Designing a minibinder against a cyanobacterial DUF2808 protein

The target, a DUF2808 domain-containing protein from Cyanobacteriota, or possibly one domain of it: MRISSLLAFTLSASSILGVTAHSIQAIQAPDGTVSFEKPPRLLAANTTYKAVNAWGAKYYFTLTLPENAGKPLKQVTIRQVEGGKDIDFQDEVLAFEGVPRNKEKELAVEAVTQDEEAETVSIILESPVSPGKTFTLGLQPGRNPKTPGVYLFRVTAFPAGENPYSLDLGVGRLHFYRNGISLLY

The starting binder, 94 residues long: SALEGESDEEIIKIMYELIEILKTGEEDGFKKFMNLLDILMNESPKLALLFISLTREYGFSMDEIVSRMRKYNLPEELINELKKFWREAEKLEQ

Structure prediction before any mutation:
């Protein structure tokens, strides 16, 4: 029955084209959903240690928010979708502008939530990332998984706002190897 | 095995390098030290004991190593394994 508001409201304005265009556009706004105008991009996924079972690695996910994104970025969700299920992330997540080899401003994290069954880490930034910035999130596994192979992580971004429409940015790929001491260097 | 392709001589050379880096107090150097020790504790206990003995010879105490492991959020199970090997190395040096 909400279609009746579109049909009923188009007749209220004498300047049908001018006023009804404003009214039609407002009526056609479905629910106040906040969306990026141009999507963020997942630039890279890296690990500081590639050996299975290694302690103290950091898994870095680098994102860029284009200058014409239209909205700042408030939240990122990282979900494991491939690989062994023995990674237990620590509660602390690193966040900074720039890339791992050239860290810039530290970003304050408002909240981190983990859903072990969904294998999802959700990170809410205290201050949303502005359009035009590149930034990195670092997950801390404590210990690398025991099974060598490819591990895929789906990355999803949320704009700031009350009803954010999330965007799937694709998958980050990490590869863990059973190989030896040289992987520590 | 993580030791495949490495001679004992090569591993011992790496031990000395990591102990020197350990003196810097840097987190990344300590994690490399601990990751080599973890490999040795699992794959070559004799080399793990040697690594600890060399580390002790350079003046590092068990308490100092454990303190840094906790500072860098390494888990208690790894700390307990290190203490076990460290105490064994102390016994062998008497």
């Amino acid at each position: 029955m909400r279609i009746s508001s579109l049909l009923a409201f188009t007749l209220s304005a004498s300047s049908i084209l001018g006023v009804t265009a404003h009214s039609i556009q407002a009526i056609q706004a479905p629910d106040g959903t906040v969306s990026f105008e141009k999507p963020p991009r997942l630039l890279a996924a890296n690990t500081t240690y590639k050996a299975v079972n290694a302690w103290g690695a950091k898994y870095y996910f680098t994102l860029t928010l284009p200058e014409n994104a239209g909205k700042p970025l408030k939240q990122v969700t990282i979900r494991q979708v491939e690989g062994g299920k023995d990674i237990d992330f620590q509660d602390e997540v690193l966040a900074f502008e720039g890339v791992p080899r050239n860290k810039e401003k530290e970003l304050a994290v408002e909240a981190v939530t983990q859903d072990e069954e969904a294998e999802t880490v959700s990170i809410i930034l205290e201050s949303p990332v502005s359009p035009g910035k590149t930034f990195t999130l670092g997950l801390q596994p404590g210990r690398n998984p025991k099974t060598p192979g490819v591990y895929l992580f789906r990355v999803t971004a949320f704009p700031a706002g009350e009803n954010p429409y999330s965007l799937d940015l694709g998958v980050g790929r990490l590869h863990f190897y059973r190989n030896g001491i040289s992987l520590l260097y | 095995s993580a030791l495949e392709g490495e001679s004992d001589e090569e591993i011992i050379k790496i031990m000395y390098e990591l102990i020197e880096i350990l003196k810097t107090g840097e987190e990344d150097g300590f994690k490399k030290f601990m990751n080599l020790l973890d490999i040795l504790m699992n794959e070559s206990p004799k080399l793990a004991l040697l690594f600890i003995s060399l580390t002790r010879e350079y003046g590092f105490s068990m308490d100092e190593i454990v303190s840094r492991m906790r500072k860098y959020n390494l888990p208690e199970e790894l700390i307990n394994e290190l203490k076990k090997f460290w105490r064994e190395a102390e016994k062998l040096e008497q």

The site has two main parts. One is a group of target loop residues, including Tyr49, Ala54, Trp55, Gly56, Lys58 and Arg143. The other is the target's tail, from Asn179 to Tyr185, with Ile181, Ser182 and Leu184 in a helix. The binder's opening loop and helix 1 meet the tail, helix 2 spans both parts, and helix 5 and the loop before it lie against Trp55. All structures and binding outcomes here come from computation, and none is measured. Each candidate mutates the best design so far and is compared with it.

The first candidate is A2P. Binder Ala2 rests on target Gly180 and forms a backbone-to-backbone hydrogen bond with Ile181. The mutation is predicted to diminish binding, and the complex has no reliable pose. Proline lacks an amide hydrogen and restricts the backbone, so it may disturb that pairing.

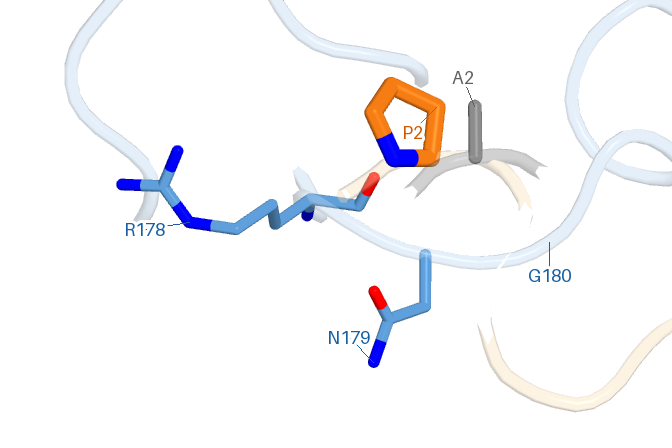
A2P near target Arg178, Asn179 and Gly180, with the old side chain gray, the new one orange and target residues blue. Each close-up shows one of several predicted models, with close polar atoms joined by dashes; some don't hold up in repeat predictions, and the text doesn't count them.

Next come A2Q, I11H and D38V. Binder Ala2 and Ile11 both contact target Ile181, while Asp38 lies against target Trp55, hydrogen bonds to it and forms a salt bridge with Arg143. The candidate ranks worse, with its placement uncertain. Valine cannot make a salt bridge and histidine is more polar than isoleucine, but any of the three mutations could be responsible.

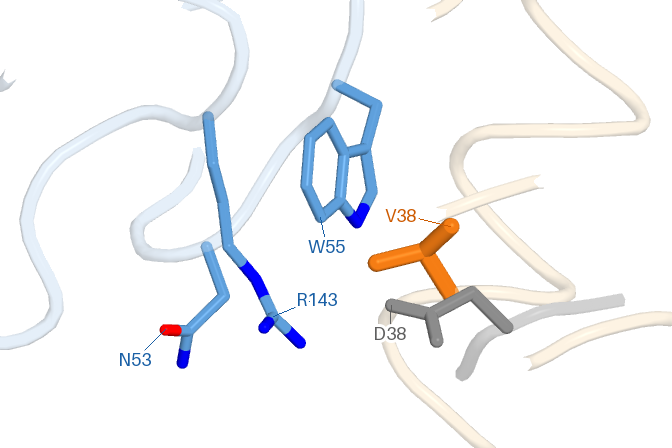
D38V beside target Asn53, Trp55 and Arg143.

A2F, N35F and L78Y introduce aromatic rings. Binder Ala2 adjoins the target's tail, and Leu78 leans on target Trp55. Binder Asn35 sits against target Ala54, Trp55 and Leu184 and hydrogen bonds to the Trp55 backbone. The set is computed to be unfavorable and yields no dependable pose. Crowding, or the loss of the asparagine's amide, might account for this.

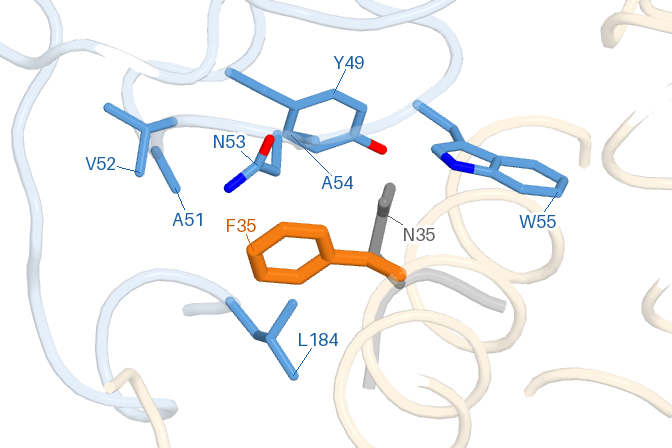
N35F among target residues including Tyr49, Ala54, Trp55 and Leu184.

L78A shortens the helix 5 leucine that touches target Trp55. It ranks worse, and the binder cannot be placed with confidence. A methyl group probably covers too little of the indole ring to replace leucine in this design.

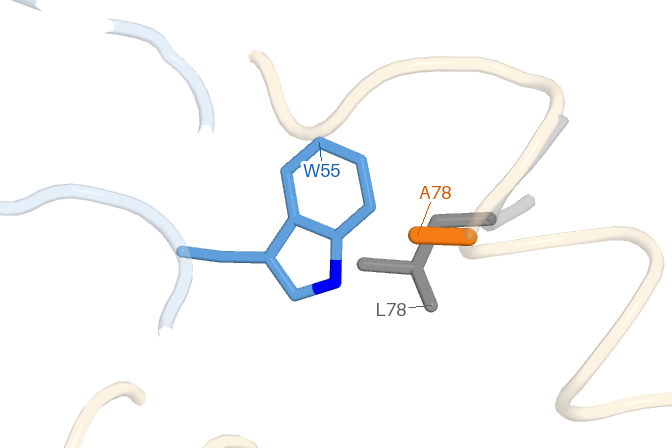
L78A next to target Trp55.

D38L replaces only the binder aspartate that engages target Trp55 and Arg143. Binding is predicted to diminish, and the new contacts are uncertain. Leucine could lie against a tryptophan but offers arginine no counter-charge, which suggests that the carboxylate matters here.

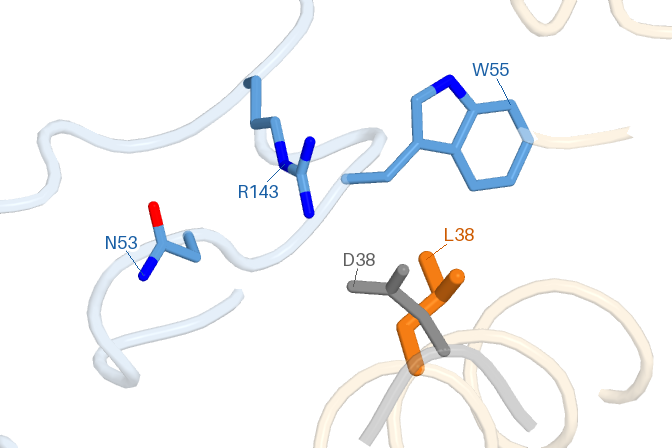
D38L with target Asn53, Trp55 and Arg143.

The next candidate combines E27R, D28N and P75L. Binder Glu27 grazes target Lys58, Asp28 hydrogen bonds to target Tyr49, and Pro75 rests on target Trp55. It ranks worse, without a trustworthy pose. Arginine may repel Lys58, and removing proline may loosen the binder's loop, though these effects cannot be separated.

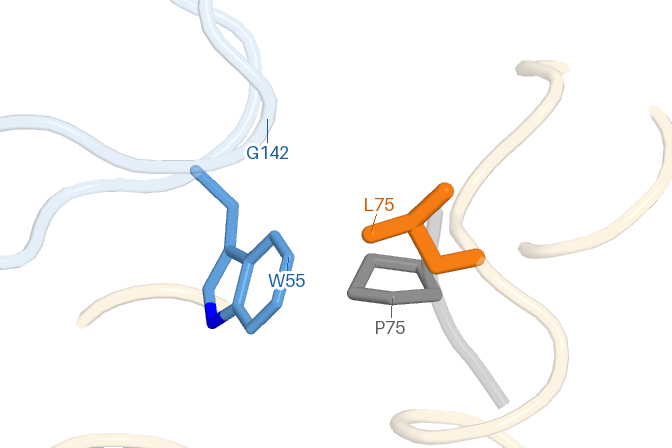
P75L near target Trp55 and Gly142.

A2G, D38G and N73Y alter the binder residues that meet, respectively, target Gly180 and Ile181, target Trp55 and Arg143, and, through a backbone hydrogen bond, target Gln90. The combination is computed to be unfavorable, and its docking is unresolved. The carboxylate is gone again, and the glycines may also make the binder more flexible.

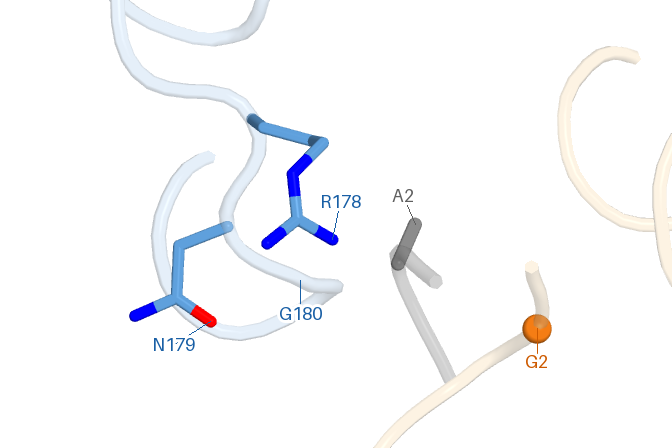
A2G near target Arg178, Asn179 and Gly180, with the variant laid onto the earlier design's pose.

L78Q swaps the binder leucine on target Trp55 for a polar residue of similar size. This ranks worse and gives no credible pose. The interface, as it stands at this stage, may depend on leucine's nonpolar contact.

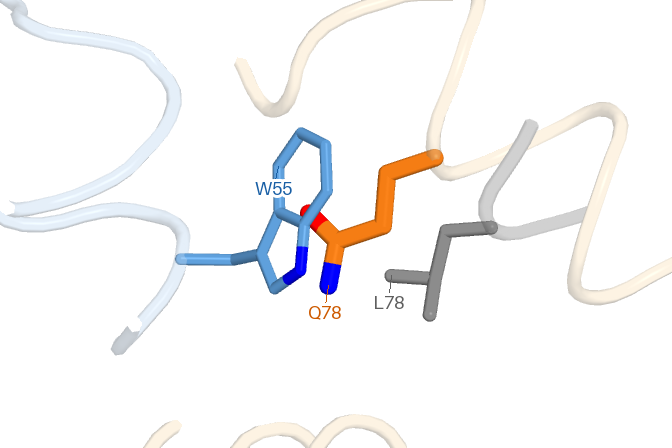
L78Q beside target Trp55.

Now consider L3F, I11K and E77I. Binder Leu3 and Ile11 both press on target Ile181, and Glu77 only brushes target Trp55. The mutations are predicted to diminish binding, leaving the binder's position in doubt. A charged lysine beside the nonpolar Ile181 is one plausible cause.

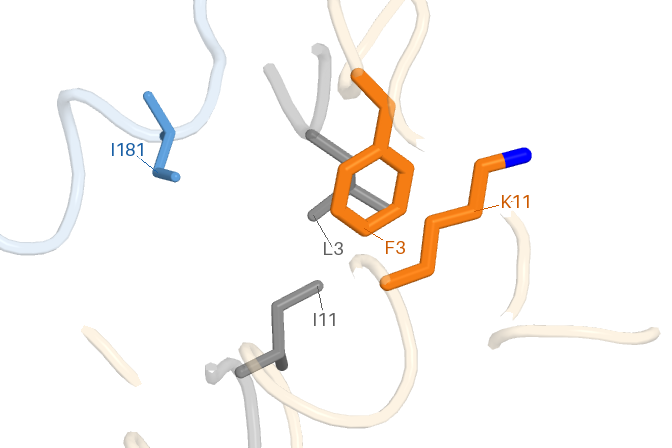
L3F and I11K around target Ile181.

I11L, L36R and L78Y change two binder residues that contact target Ile181, Ile11 and Leu36, along with Leu78 on target Trp55. The candidate ranks worse, and no clear arrangement emerges. Arginine brings charge to a nonpolar patch, although the other two mutations may contribute.

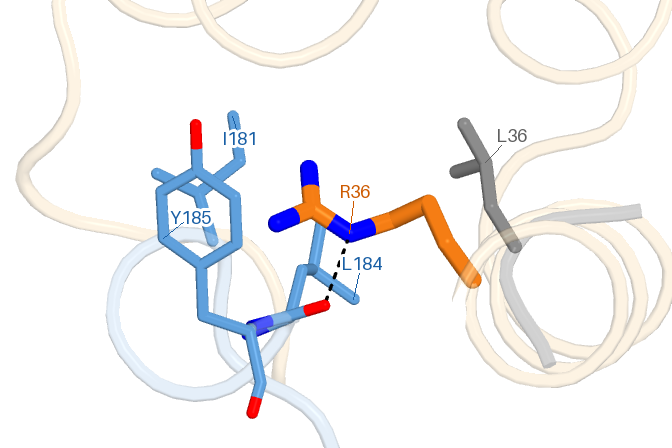
L36R near target Ile181, Leu184 and Tyr185.

I14R, L18F and I39A all face the tail. Binder Ile14 contacts target Ile181, while Leu18 and Ile39 just reach target Tyr185 and Leu184, respectively. The result is computed to be unfavorable, with no reliable pose. Added charge at position 14 or lost bulk at 39 could spoil the nonpolar surface that receives the tail.

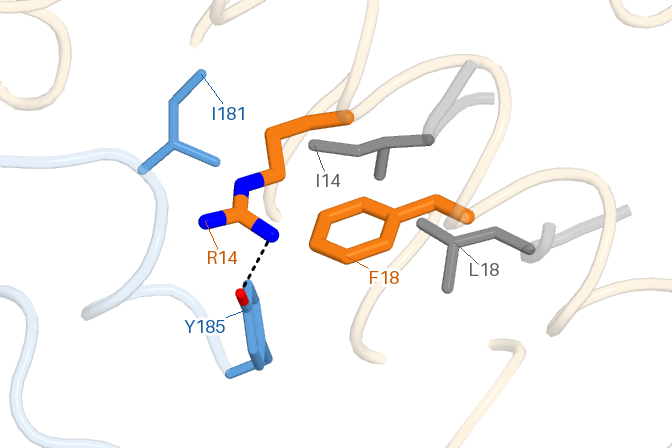
I14R and L18F with target Ile181 and Tyr185.

E6Y, E17D and I39L also face the tail. Binder Glu6, Glu17 and Ile39 make only glancing contact with target Ile181, Tyr185 and Leu184, respectively. This candidate is predicted to boost binding and becomes the best design so far. Binder Tyr6 now lies on Ile181, and Leu39 fits against Asn179, Ile181 and Leu184, while Asp17 has no persistent partner. Elsewhere, binder Lys32 loses its packing on target Tyr49, as does Leu36 on Ile181. Fuller coverage of the tail by Tyr6 and Leu39 probably outweighs these losses, though neither mutation is tested alone.

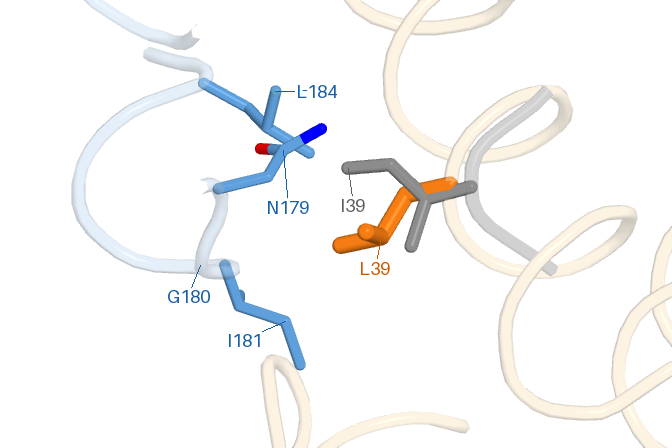
I39L with target Asn179, Gly180, Ile181 and Leu184.

K31F replaces a binder lysine that touches target Gly56, hydrogen bonds to its backbone and sits close to the like charge of target Lys58. It ranks far better and is carried forward. Phe31 nestles against target Tyr49, Trp55 and Gly56, and binder Lys32 gains a backbone hydrogen bond with Tyr49. Binder Asp38 stops packing on Trp55, and Asn73 loses its bond to target Gln90. Because this is a single mutation, the gain belongs to it. The likely reason is that the ring suits its aromatic neighbors while also removing repulsion from Lys58.

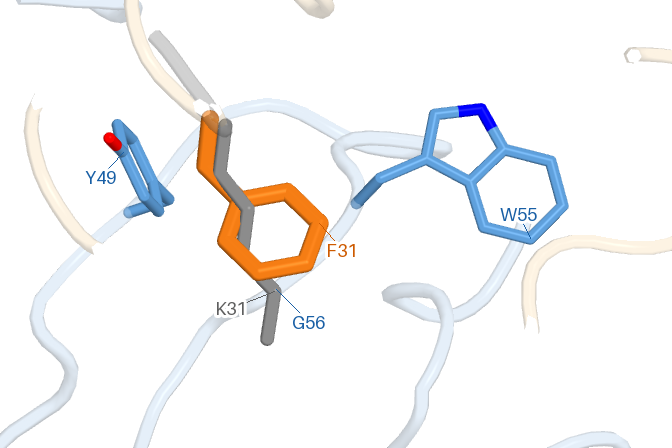
K31F with target Tyr49, Trp55 and Gly56, with the old binder laid onto the new pose.

L3M, L36Y and L78Q follow. Binder Leu3 contacts target Ile181, Leu36 now only skims Ile181 and Leu184, and Leu78 lies on target Trp55. The set is computed to be favorable, and all three mutations are kept. Met3 holds the Ile181 contact, Tyr36 reaches Ile181 as well, and Gln78 stays against Trp55. Binder Leu39 adds a contact with target Gly180, while the hydrogen bonds from binder Asp28 to Tyr49 and from Asp38 to Trp55 disappear. Closer packing around the tail may explain the gain. L78Q ranks worse alone in the starting design, so either its surroundings now accommodate it or its companions offset a cost.

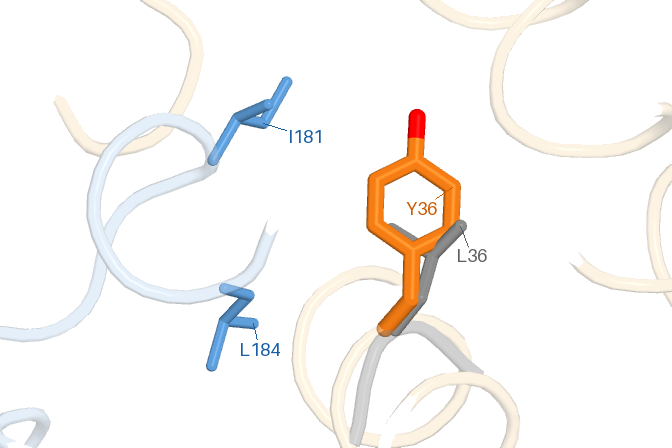
L36Y beside target Ile181 and Leu184.

Next are I14V, L18Y and L39M. Binder Ile14 and Leu18 now both rest on target Tyr185, and Leu39 contacts target Asn179, Gly180, Ile181 and Leu184. The candidate ranks far worse and is dropped. Val14 meets target Leu183 instead, Tyr18 finds no lasting contact, and Met39 retains only Asn179 and Ile181. Binder Lys32 regains packing on target Tyr49, but Ala2 loses its backbone bond to Ile181, Ile11 leaves Ile181, and Asn35 leaves Leu184. Such widespread changes suggest that the tail no longer seats in the same way.

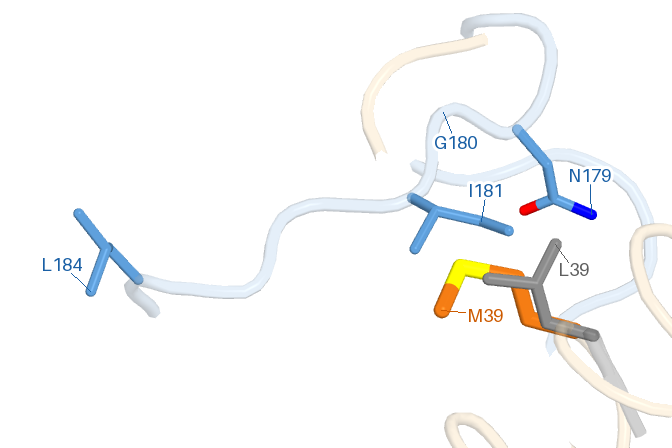
L39M with target Asn179, Gly180, Ile181 and Leu184.

Y36H changes the binder tyrosine lying on target Ile181. It is predicted to diminish binding and is not kept. His36 makes only faint contact with target Ile181 and Leu184. Like the earlier leucine, the smaller ring seems to fall short of a surface that tyrosine reaches.

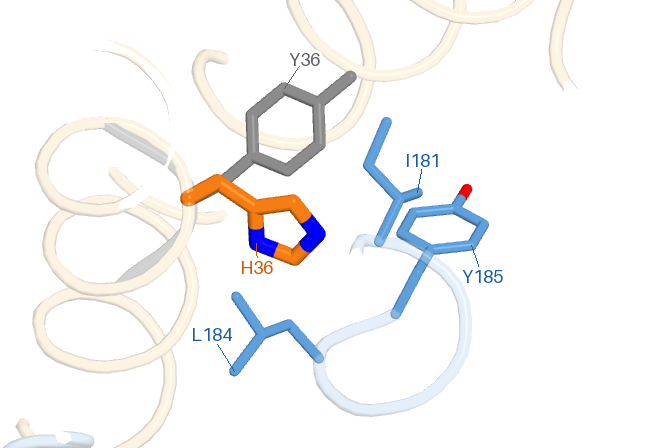
Y36H near target Ile181, Leu184 and Tyr185.

M3I, Y6M and L74K change binder Met3 on target Ile181, Tyr6 on target Ile181 and Ser182, and Leu74 on target Trp55. Together they are computed to be strongly unfavorable. The new residues still touch Ile181 or Trp55, but Met6 misses Ser182. Binder Ala2 trades its backbone bond with Ile181 for contact with target Asn179, Ile11 leaves Ile181, and Leu39 leaves Asn179. The fit around the tail appears to slip, though a new charge beside Trp55 could also contribute.

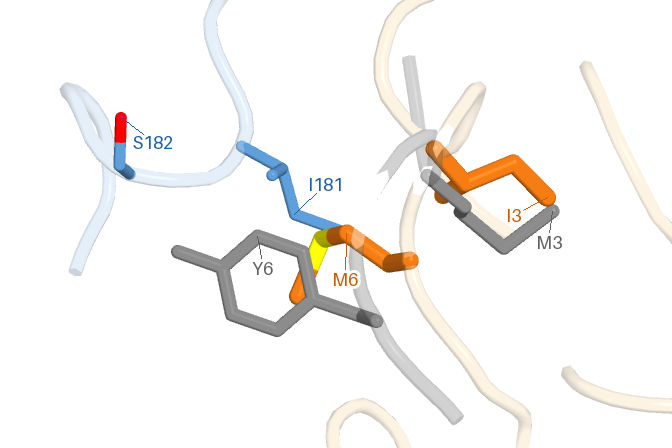
Y6M and M3I beside target Ile181 and Ser182.

The best design overall carries L3M, E6Y, E17D, K31F, L36Y, I39L and L78Q. It ranks far better than the start, and its predicted interface is confident.

Its sequence is: SAMEGYSDEEIIKIMYDLIEILKTGEEDGFFKFMNYLDLLMNESPKLALLFISLTREYGFSMDEIVSRMRKYNLPEEQINELKKFWREAEKLEQ

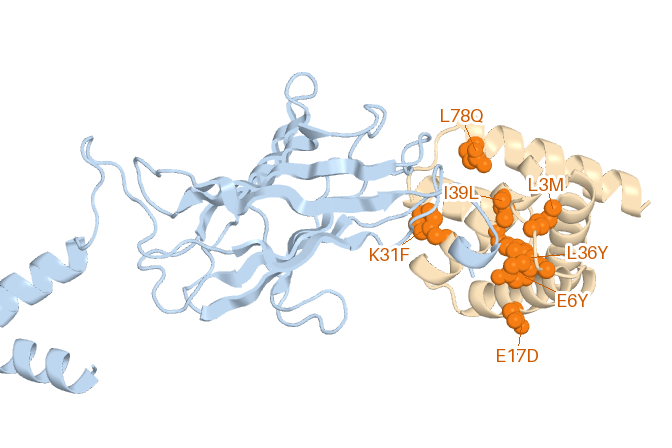
The whole final complex, with the target pale blue, the binder pale orange and side chains that differ from the start as orange spheres.

At the target's tail, the predictions favor a close-fitting, largely nonpolar surface. Binder Met3, Tyr6, Ile11, Tyr36 and Leu39 surround target Ile181, with Leu39 also covering Asn179, Gly180 and Leu184. Binder Ile14 and Leu18 support target Tyr185, to which Asp17 hydrogen bonds in the final model. Ala2 keeps its backbone bond to Ile181, a bond missing from both candidates that rank far worse.

At the target's loops, the predictions favor an aromatic ring at binder position 31, against Tyr49, Trp55 and Gly56, the clearest gain from a single mutation. They also favor a carboxylate at position 38, facing target Arg143. Binder Asn35 bonds to the Trp55 backbone, Glu27 pairs with target Lys58, and Leu74, Pro75 and Gln78 flank Trp55, although glutamine has no demonstrated advantage of its own.

The predictions argue against proline at binder position 2, histidine at 36, a nonpolar residue at 38 and, in the starting design, alanine or glutamine at 78. Positive charge near target Lys58 or Ile181 also looks best avoided, though the evidence at Ile181 comes only from combined mutations.